Editing a nanobody against a HEPN AbiU2-like protein

A protein surface crowded with charges poses a chemical problem: water already serves those groups well, so a binder has to replace whatever hydration it strips away. The site here, on a HEPN AbiU2-like domain-containing protein from Sphingobacteriaceae, was mostly helical and mixed several carboxylates with an arginine, polar residues and aliphatic patches.

The target sequence was: MTEKEKATADIYKMLKDKYPNSILYVMPEQLTKKLKSFMLIREDLSFVTQVTEQLISLKESHNPNDIIEFALWQSIIITYGKCFTDNKAGMSKLEKSLFEKYDKKYQEVHDHLMHLRHSYIAHRDDTVNEQAMVFIKVSKTGHMLDGDTENIIIARKLASPRVRDLKSLIELLQLLIEEADVKIQKNGDKAHNAFLKNYTREQAKSFLVNNMKFD

The starting binder, a 122-residue nanobody, was: QVQLVESGGGLVQAGGSLRLSCAASGRTLLIKAMGWFRQAPGKERDIVAAITWSGGRTYYADSVKGRFTISRDNAKNTVYLQMNSLKPEDTAVYYCNAGEWYNGRYVGGDSWGQGTQVTVSS

Structure prediction before any mutation:
Amino acid sequence: MTEKEKATADIYKMLKDKYPNSILYVMPEQLTKKLKSFMLIREDLSFVTQVTEQLISLKESHNPNDIIEFALWQSIIITYGKCFTDNKAGMSKLEKSLFEKYDKKYQEVHDHLMHLRHSYIAHRDDTVNEQAMVFIKVSKTGHMLDGDTENIIIARKLASPRVRDLKSLIELLQLLIEEADVKIQKNGDKAHNAFLKNYTREQAKSFLVNNMKFD
Amino acid sequence: QVQLVESGGGLVQAGGSLRLSCAASGRTLLIKAMGWFRQAPGKERDIVAAITWSGGRTYYADSVKGRFTISRDNAKNTVYLQMNSLKPEDTAVYYCNAGEWYNGRYVGGDSWGQGTQVTVSS
């Protein structure tokens, strides 16, 4: 049994225990693809919110850690961008046009994150997120040609944003979670109505949770 | 990780008003929504009103619509319940909850305040 199959079985058991006097059906994939897309987007936005809060907490702590801060910042950029980019599964995404009804500052934060994601994933260019420098060190009493030289090589990732900017990002994320919930409600209603309209009781038998065997 | 403290309860005559406050502390950046619930003696805890942290969505139970107003002050991490035209039926312990809006509904979270008593005399 795969990890996904184990997780599914656990969910079915939990739901049977929670609703012992109800009949439960799993909705078919073709009715729920948009709904599932926005459910996963909402989970990703919640994850990014939690990671952003952890990054703020780390920056405000007495025990800073540049490696962890950068790792959390990368996670924020990549996961945020996932919500607005096309994917191989053909799942729905959030559209940039949603920002038209909000303060311009939110689209500016969004555009900055999407720029960082594009630059960071697609290109090795000289961005604000990374730096490499090479120097020749020469002793003040030495000369370049007499062997008193050496290369100094520095490569580093640049700092994650300041706390103020991360707090602005949390404001944006909260708005986006609400946008995702609007789409969840809308597509949930559509899937619900389509299920009731498209399937007779006999046709729906293959979707029954209560007939699932667990070993 | 979010701590909630209610205040503003008390004894009031029917037709009167009270304003409840719920102050949040701790990991307040993670707050998505806040709700007020009430529990009368021998009754289950019922939702009264809820608001998203952005303020973009509100909910009111039918029994309080037009009389109660939920609001928030994000700078103070505080949510308010203005209760007007109080009735003896509003007598209960009022609880604040930190939860979320999901699938168009307020979903209660794990963080609750200790409660504040509201008593409405006839």
């Amino acid at each position: 049994m795969t990890e996904k199959e184990k997780a599914t079985a656990d969910i079915y058991k939990m739901l049977k225990d929670k609703y012992p006097n109800s009949i439960l059906y799993v909705m078919p994939e073709q009715l729920t693809k948009k709904l599932k897309s926005f459910m996963l987007i909402r989970e990703d936005l919640s994850f990014v919110t939690q990671v952003t809060e952890q990054l703020i907490s780390l920056k405000e702590s007495h025990n800073p850690n540049d490696i962890i801060e950068f790792a959390l910042w990368q996670s924020i950029i990549i996961t945020y961008g996932k919500c607005f980019t096309d994917n191989k599964a053909g799942m729905s995404k959030l559209e940039k046009s949603l920002f038209e009804k909000y303060d311009k500052k939110y689209q500016e934060v969004h555009d900055h994150l999407m720029h960082l994601r594009h630059s960071y994933i697609a290109h090795r260019d000289d961005t604000v997120n990374e730096q490499a420098m090479v120097f020749i060190k020469v002793s003040k009493t030495g000369h370049m040609l007499d062997g008193d030289t050496e290369n100094i090589i520095i490569a580093r990732k640049l700092a994650s944003p300041r706390v103020r900017d991360l707090k602005s990002l949390i404001e944006l994320l909260q708005l986006l979670i609400e946008e995702a919930d609007v789409k969840i409600q809308k597509n949930g209603d559509k899937a619900h109505n389509a299920f009731l309209k498209n399937y007779t009781r006999e046709q729906a038998k293959s979707f029954l949770v209560n007939n699932m065997k667990f070993d | 990780q979010v701590q909630l403290v209610e205040s503003g309860g008390g004894l009031v005559q029917a037709g009167g008003s009270l304003r409840l406050s719920c102050a949040a502390s701790g990991r307040t950046l993670l707050i998505k929504a806040m709700g007020w619930f009430r529990q009368a003696p021998g009754k289950e805890r019922d939702i009264v009103a809820a608001i998203t942290w952005s303020g973009g969505r509100t909910y009111y139970a039918d029994s309080v619509k037009g009389r109660f107003t939920i609001s928030r002050d994000n700078a103070k991490n505080t949510v308010y319940l203005q209760m007007n035209s109080l009735k003896p039926e509003d007598t209960a312990v009022y609880y604040c909850n930190a939860g979320e809006w999901y699938n168009g509904r307020y979903v209660g979270g794990d963080s609750w305040g200790q409660g504040t008593q509201v008593t409405v005399s006839s």

All structures and outcomes here were model predictions, and experiments might show different effects on binding. Residues are numbered sequentially along each chain, without an antibody numbering scheme. Every edit was made to the binder, and each round was compared with the reference, meaning the best design up to that point.

Round 1. Y102N replaced the binder's Tyr102, a CDR3 residue that lay against target Arg42. At first look, the edit seemed to hurt predicted binding badly, and it was dropped. The variant could not be placed reliably on the target. An aromatic ring offers arginine a broad face to rest on, which the small amide of asparagine probably could not replace.

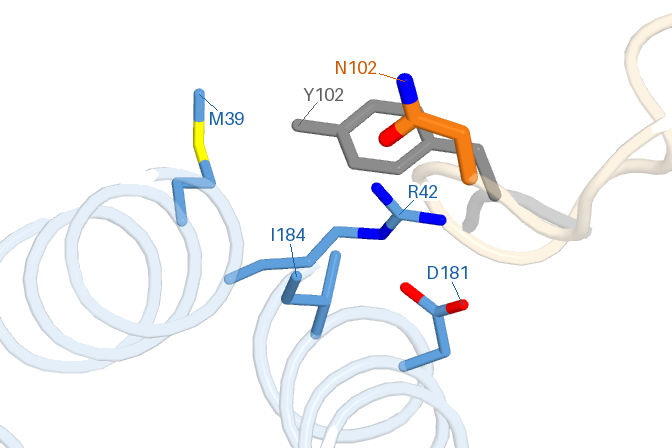
Y102N near target Met39, Arg42, Asp181 and Ile184, with the old side chain gray, the new one orange and target residues blue. These views use one predicted model apiece and draw its polar contacts as dashes; the discussion ignores those that don't recur across predictions.

Round 2. L29Q, L30H and I31V in CDR1 came with N103S in CDR3. Leu29 had nestled against target Glu53, Ile56 and Ile170, and Leu30 against target Thr49, Gln50 and Glu53. The backbones of Leu29 and Ile31 hydrogen-bonded to target Gln174, while Asn103 touched target Ile184 and bonded through its backbone to target Asp181. Once these edits were introduced, the nanobody became a far weaker binder in the model, with no dependable pose. Making both leucines polar may have spoiled their packing, but no single edit could be blamed.

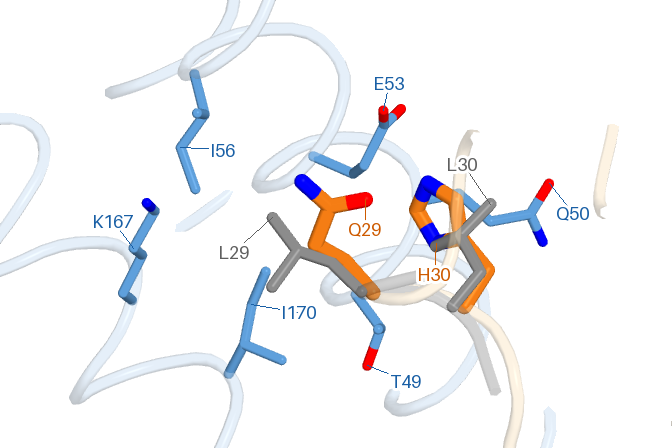
L29Q and L30H, overlaid on the reference pose, near target Thr49, Gln50, Glu53, Ile56 and Ile170.

Round 3. T52V altered CDR2, where Thr52 rested on target Glu178. The binder's predicted grip was greatly loosened, and its position became uncertain. Valine has nearly the shape of threonine, with a methyl in place of the hydroxyl. That hydroxyl may have supported the loop or made a better neighbor for a carboxylate.

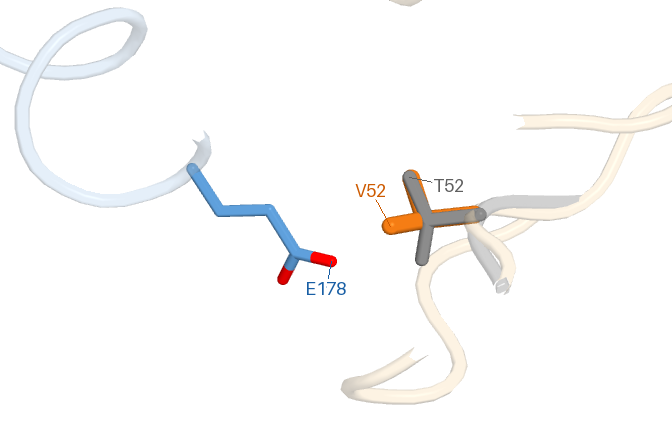
T52V, overlaid on the reference pose, beside target Glu178.

Round 4. G104A added a methyl group to Gly104 in CDR3, whose backbone hydrogen-bonded to target Asp181. The computed change in binding was a large decrease, and no trustworthy complex emerged. Glycine allows close approaches and backbone angles that other residues find costly, and this bond may have depended on either.

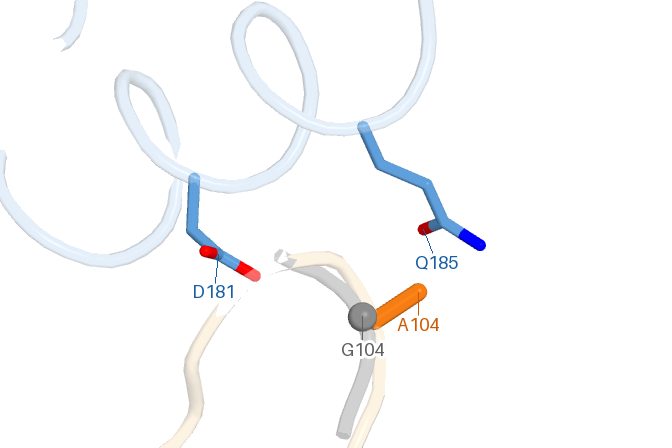
G104A, overlaid on the reference pose, near target Asp181 and Gln185.

Round 5. W101D put a carboxylate in place of Trp101, a CDR3 residue whose backbone hydrogen-bonded to target Arg42. When it was introduced into the reference, predicted binding was severely weakened, leaving no clear binding geometry. Aspartate might look like a natural partner for arginine, but the indole may have been needed to shape the loop and present its backbone.

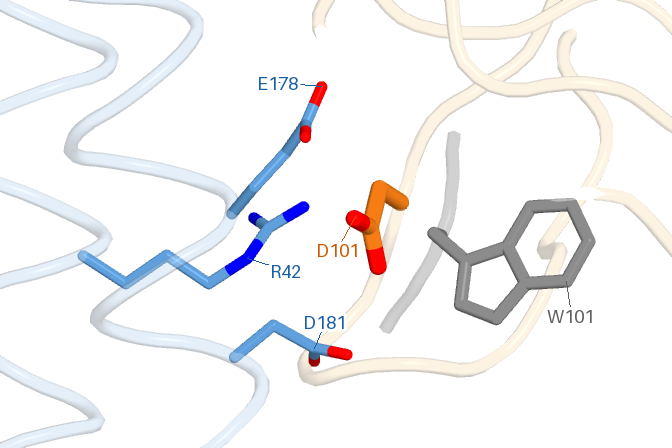
W101D, overlaid on the reference pose, near target Arg42, Glu178 and Asp181.

Round 6. L29M exchanged the branched leucine beside target Glu53, Ile56 and Ile170 for a longer, more flexible chain. With methionine, the binder was predicted to bind much less tightly, and its placement was unreliable. Both residues are hydrophobic, so the loss suggested that shape mattered at this patch.

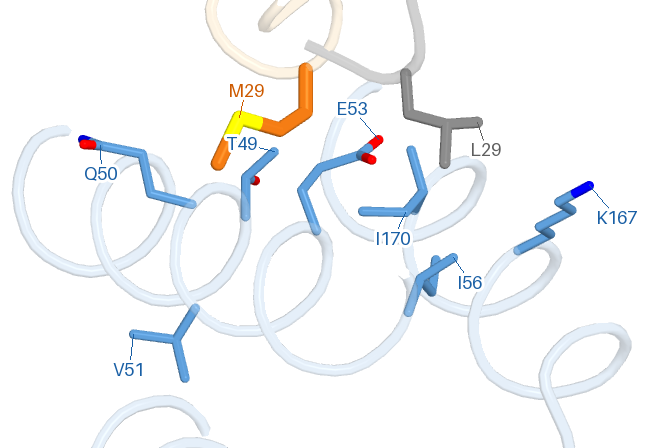
L29M among target residues including Glu53, Ile56, Lys167 and Ile170.

Round 7. G104S gave a small polar side chain to the glycine whose backbone met target Asp181. The model indicated that this hurt binding greatly, and it offered no firm pose. Serine can donate a hydrogen bond, yet it fared as alanine had, pointing to the added side chain itself as the likely difficulty.

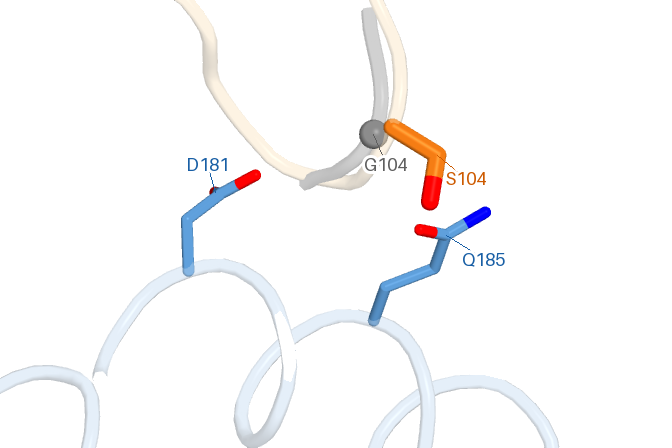
G104S, overlaid on the reference pose, near target Asp181 and Gln185.

Round 8. T52I, E100L, Y102S and G104S were made together. Thr52 had touched target Glu178 and Gly104 had bonded to target Asp181, while Glu100 in CDR3 formed a salt bridge with target Arg42 and Tyr102 leaned on that same arginine. The result was a much weaker predicted binder without a settled orientation. Two side-chain partners of the arginine had gone at once, but G104S had been very damaging alone, so the cost of the other edits remained unknown.

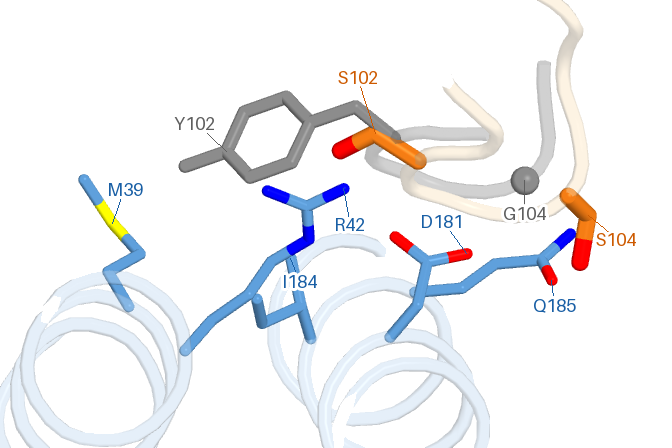
Y102S and G104S, overlaid on the reference pose, near target Met39, Arg42, Asp181, Ile184 and Gln185.

Round 9. T52L placed a larger hydrocarbon where threonine met target Glu178. The modelled hold on the target slackened sharply, and no credible pose remained. Valine and leucine differ in size and branching but both lack a hydroxyl, which strengthened the inference that this position benefited from a small polar group.

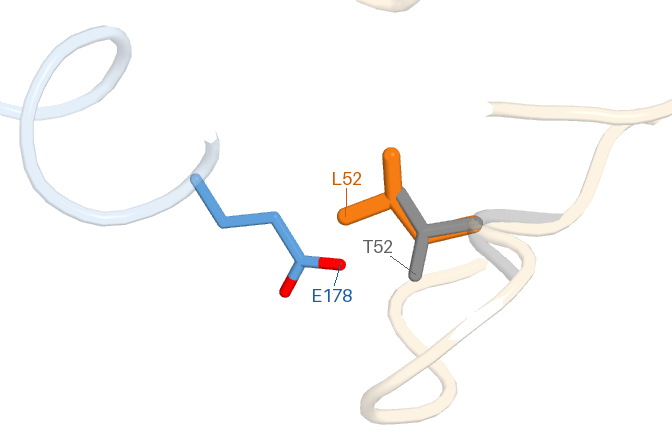
T52L, overlaid on the reference pose, beside target Glu178.

Round 10. L29F, K32D, R57H and Y102Q spanned all three loops. Leu29 had occupied the patch at target Ile56 and Ile170, and Tyr102 had covered target Arg42. Lys32 in CDR1 hydrogen-bonded to target Ser46 close to the like charge of Arg42, and Arg57 in CDR2 formed a salt bridge with target Asp181. Predicted binding fell steeply, and the variant could not be positioned with confidence. Aspartate might have complemented the target arginine, but its effect could not be separated from the other three edits.

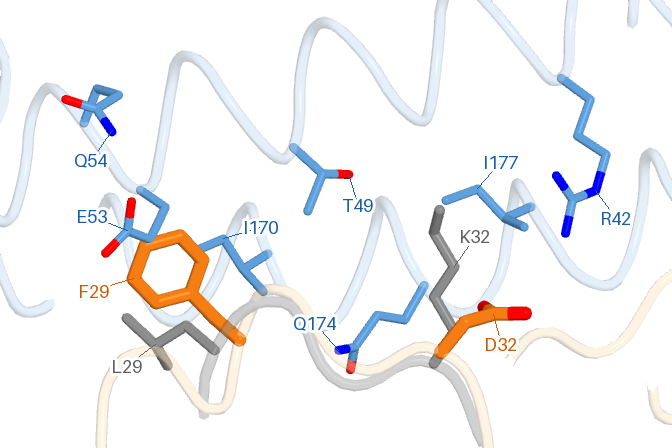
L29F and K32D, overlaid on the reference pose, near target Arg42, Thr49, Glu53, Ile170 and Gln174.

Round 11. L29I substituted an isomer for the leucine lying against target Glu53, Ile56 and Ile170. Binding was computed to be far weaker, and the pose was doubtful. Isoleucine branches one carbon nearer the backbone, which changes both its outline and its conformational preferences. As with methionine, hydrophobicity alone was apparently insufficient.

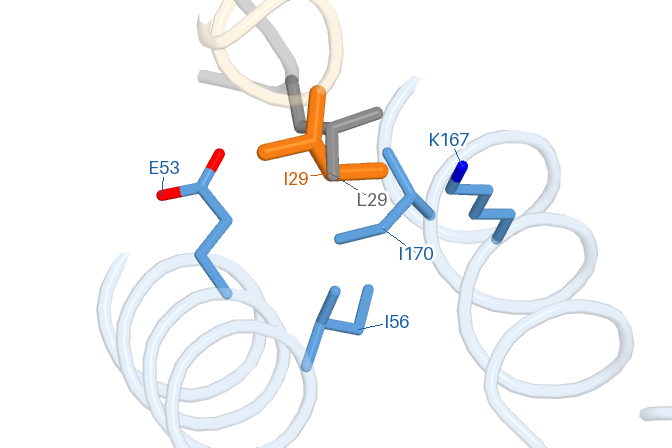
L29I near target Glu53, Ile56, Lys167 and Ile170.

Round 12. Y102I replaced the ring resting on target Arg42 with a branched aliphatic group. With this edit, the binder appeared in the model to bind far less tightly and had no well-defined position. Neither a polar nor a nonpolar substitute had served here, suggesting that the flat aromatic face was what counted.

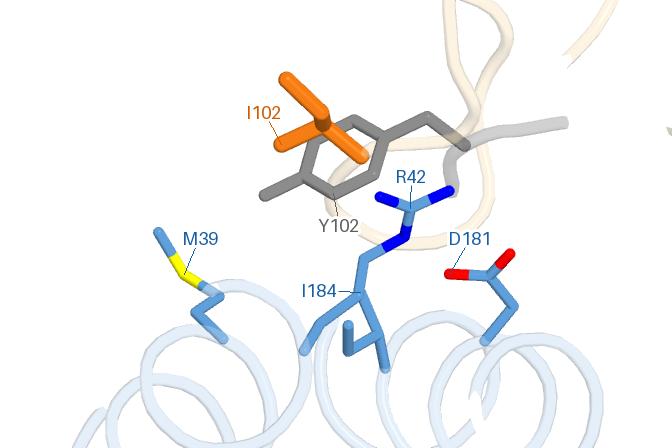
Y102I near target Met39, Arg42, Asp181 and Ile184.

Round 13. R57K kept the positive charge of Arg57, which paired with target Asp181. The edit seemed very harmful to predicted binding, and no convincing complex was found. Arginine reaches farther than lysine and can offer a carboxylate two hydrogen bonds in one plane, so geometry may have mattered beyond charge.

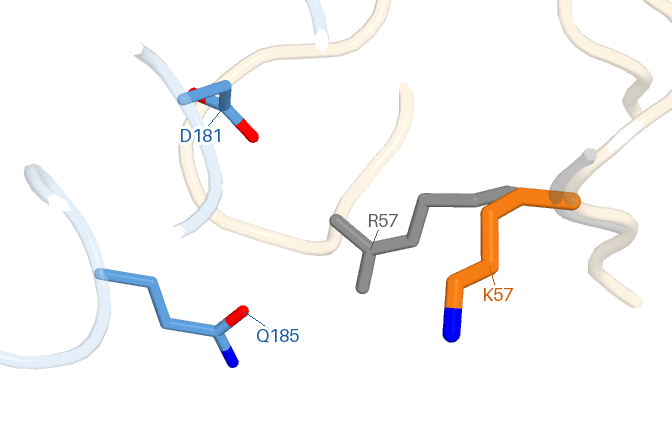
R57K, overlaid on the reference pose, near target Asp181 and Gln185.

Round 14. W101A removed the indole from the residue whose backbone bonded to target Arg42. Once it was made, the nanobody became a far poorer binder by prediction, with an unresolved pose. Alanine added no charge, so the loss of tryptophan was the likely common cause here and in round 5. The interface contacts alone did not reveal why the ring mattered.

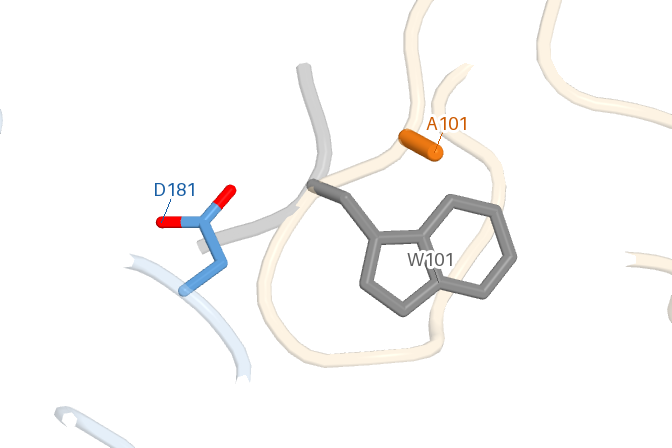
W101A near target Asp181.

Round 15. K32L removed the lysine that hydrogen-bonded to target Ser46 while sitting near the positive charge of target Arg42. The predicted grip was tightened, and this variant became the reference. Leu32 lost the hydrogen bond and only grazed target Arg42, Gln174 and Ile177. Reduced repulsion or a better fit toward Ile177 might have contributed, but such faint contacts did not establish the cause.

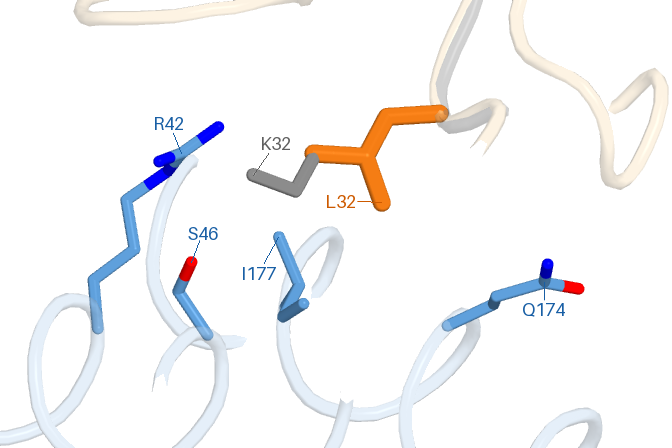
K32L near target Arg42, Ser46, Gln174 and Ile177.

Round 16. L29D, R57T, Y102N and G104R were added to the Leu32 design. There, Leu29 still lay against target Glu53, Ile56 and Ile170, Arg57 merely brushed target Val182, Tyr102 contacted target Arg42 and Ile184, and Gly104 bonded to target Asp181. Computed binding decreased, and the edits were discarded. The binder had adopted a different pose, with Asp29 skimming target Met14 and Asn102 making no lasting contact. Thr57 touched target Arg42 and hydrogen-bonded to target Glu43, while Arg104 met target Gln185 and formed a salt bridge with target Asp189. These new interactions apparently did not repay the loss of the earlier arrangement.

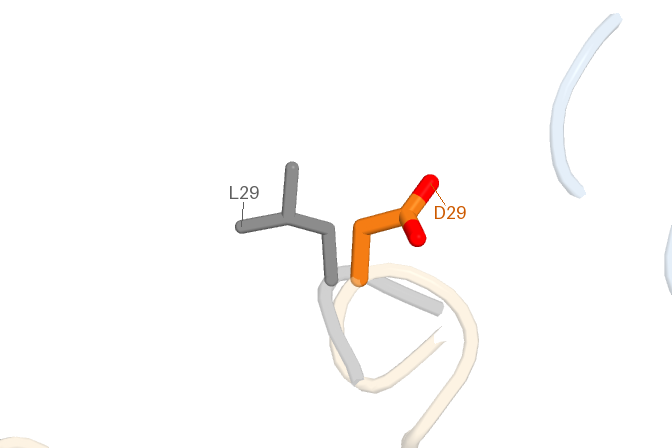
L29D, with the previous binder overlaid on the new pose and no target residue close enough to draw.

Round 17. G56R added a long cationic side chain in CDR2, where Gly56 had made only glancing contact with target Glu178. When it entered the reference, predicted binding improved, and the edit was carried forward alongside Leu32. Arg56 formed a salt bridge with Glu178 and lay along target Leu175. Arginine probably suited this spot because its hydrocarbon stem could cover the leucine while its tip reached the carboxylate.

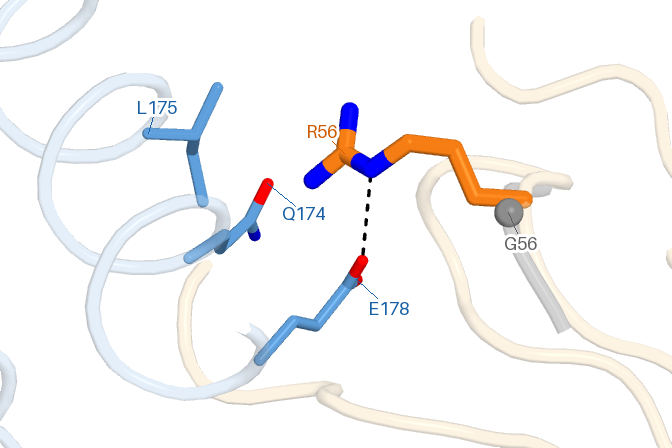
G56R near target Gln174, Leu175 and Glu178.

Round 18. L32R, R56Q, E100D and Y102F came together. Leu32 had lightly touched target Arg42, Gln174 and Ile177, and Arg56 had engaged target Leu175 and Glu178. Glu100 paired with target Arg42, and Tyr102 rested on target Arg42 and Ile184. With these edits, the binder was predicted to bind more tightly, and all four were kept. Arg32 hydrogen-bonded to target Ser46 and pressed against it and Ile177, despite returning a positive charge near Arg42. Gln56 gave up the salt bridge, just brushing Leu175, Glu178 and the target's own Tyr102. Asp100 retained the salt bridge to Arg42, and Phe102 kept the ring's contacts while adding target Met39. Extra packing may have outweighed the electrostatic costs, although no edit could be credited individually.

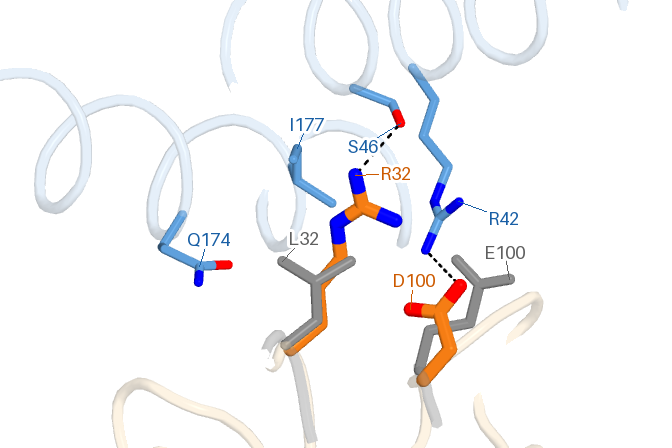
L32R and E100D near target Arg42, Ser46, Gln174 and Ile177.

The round 18 design was the best overall, with a confidently modelled interface and far better predicted binding than the start. Its net edits were K32R, G56Q, E100D and Y102F.

Its sequence was: QVQLVESGGGLVQAGGSLRLSCAASGRTLLIRAMGWFRQAPGKERDIVAAITWSGQRTYYADSVKGRFTISRDNAKNTVYLQMNSLKPEDTAVYYCNAGDWFNGRYVGGDSWGQGTQVTVSS

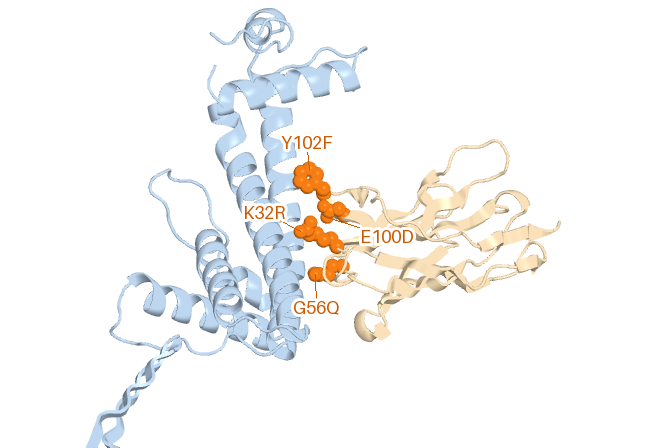
The whole final complex, with the target pale blue, the binder pale orange and side chains that differ from the start shown as orange spheres.

Taken together, the predictions favored a binder that met target Arg42 in three ways: a carboxylate at position 100, the backbone of Trp101 and an aromatic ring at 102. In CDR1 they favored leucine specifically at 29, against target Glu53 and Ile170. The final interface also used Leu30 for packing, Arg27 to pair with Glu53, and the backbones of residues 29 and 31 to bond to target Gln174, though not all were tested singly.

Target Asp181 was served by the backbones of Asn103 and Gly104, and the models preferred no side chain at 104. Target Glu178 drew hydrogen bonds from Trp53 and Ser54 and, in the final model, a salt bridge from Arg57, while Trp53 also covered target Glu171, Gln174 and Leu175. Positions 32 and 56 offered room for change. Leucine or arginine at 32 could reach target Ile177, and arginine at 56 helped alone, although the best design carried glutamine there.

The predictions argued against replacing Thr52 with a hydrocarbon, stripping the rings from 101 or 102, and assuming that similar residues were interchangeable at 29 or 57. At this site they favored keeping precise shapes and backbone hydrogen bonds while adding contact at lightly engaged positions.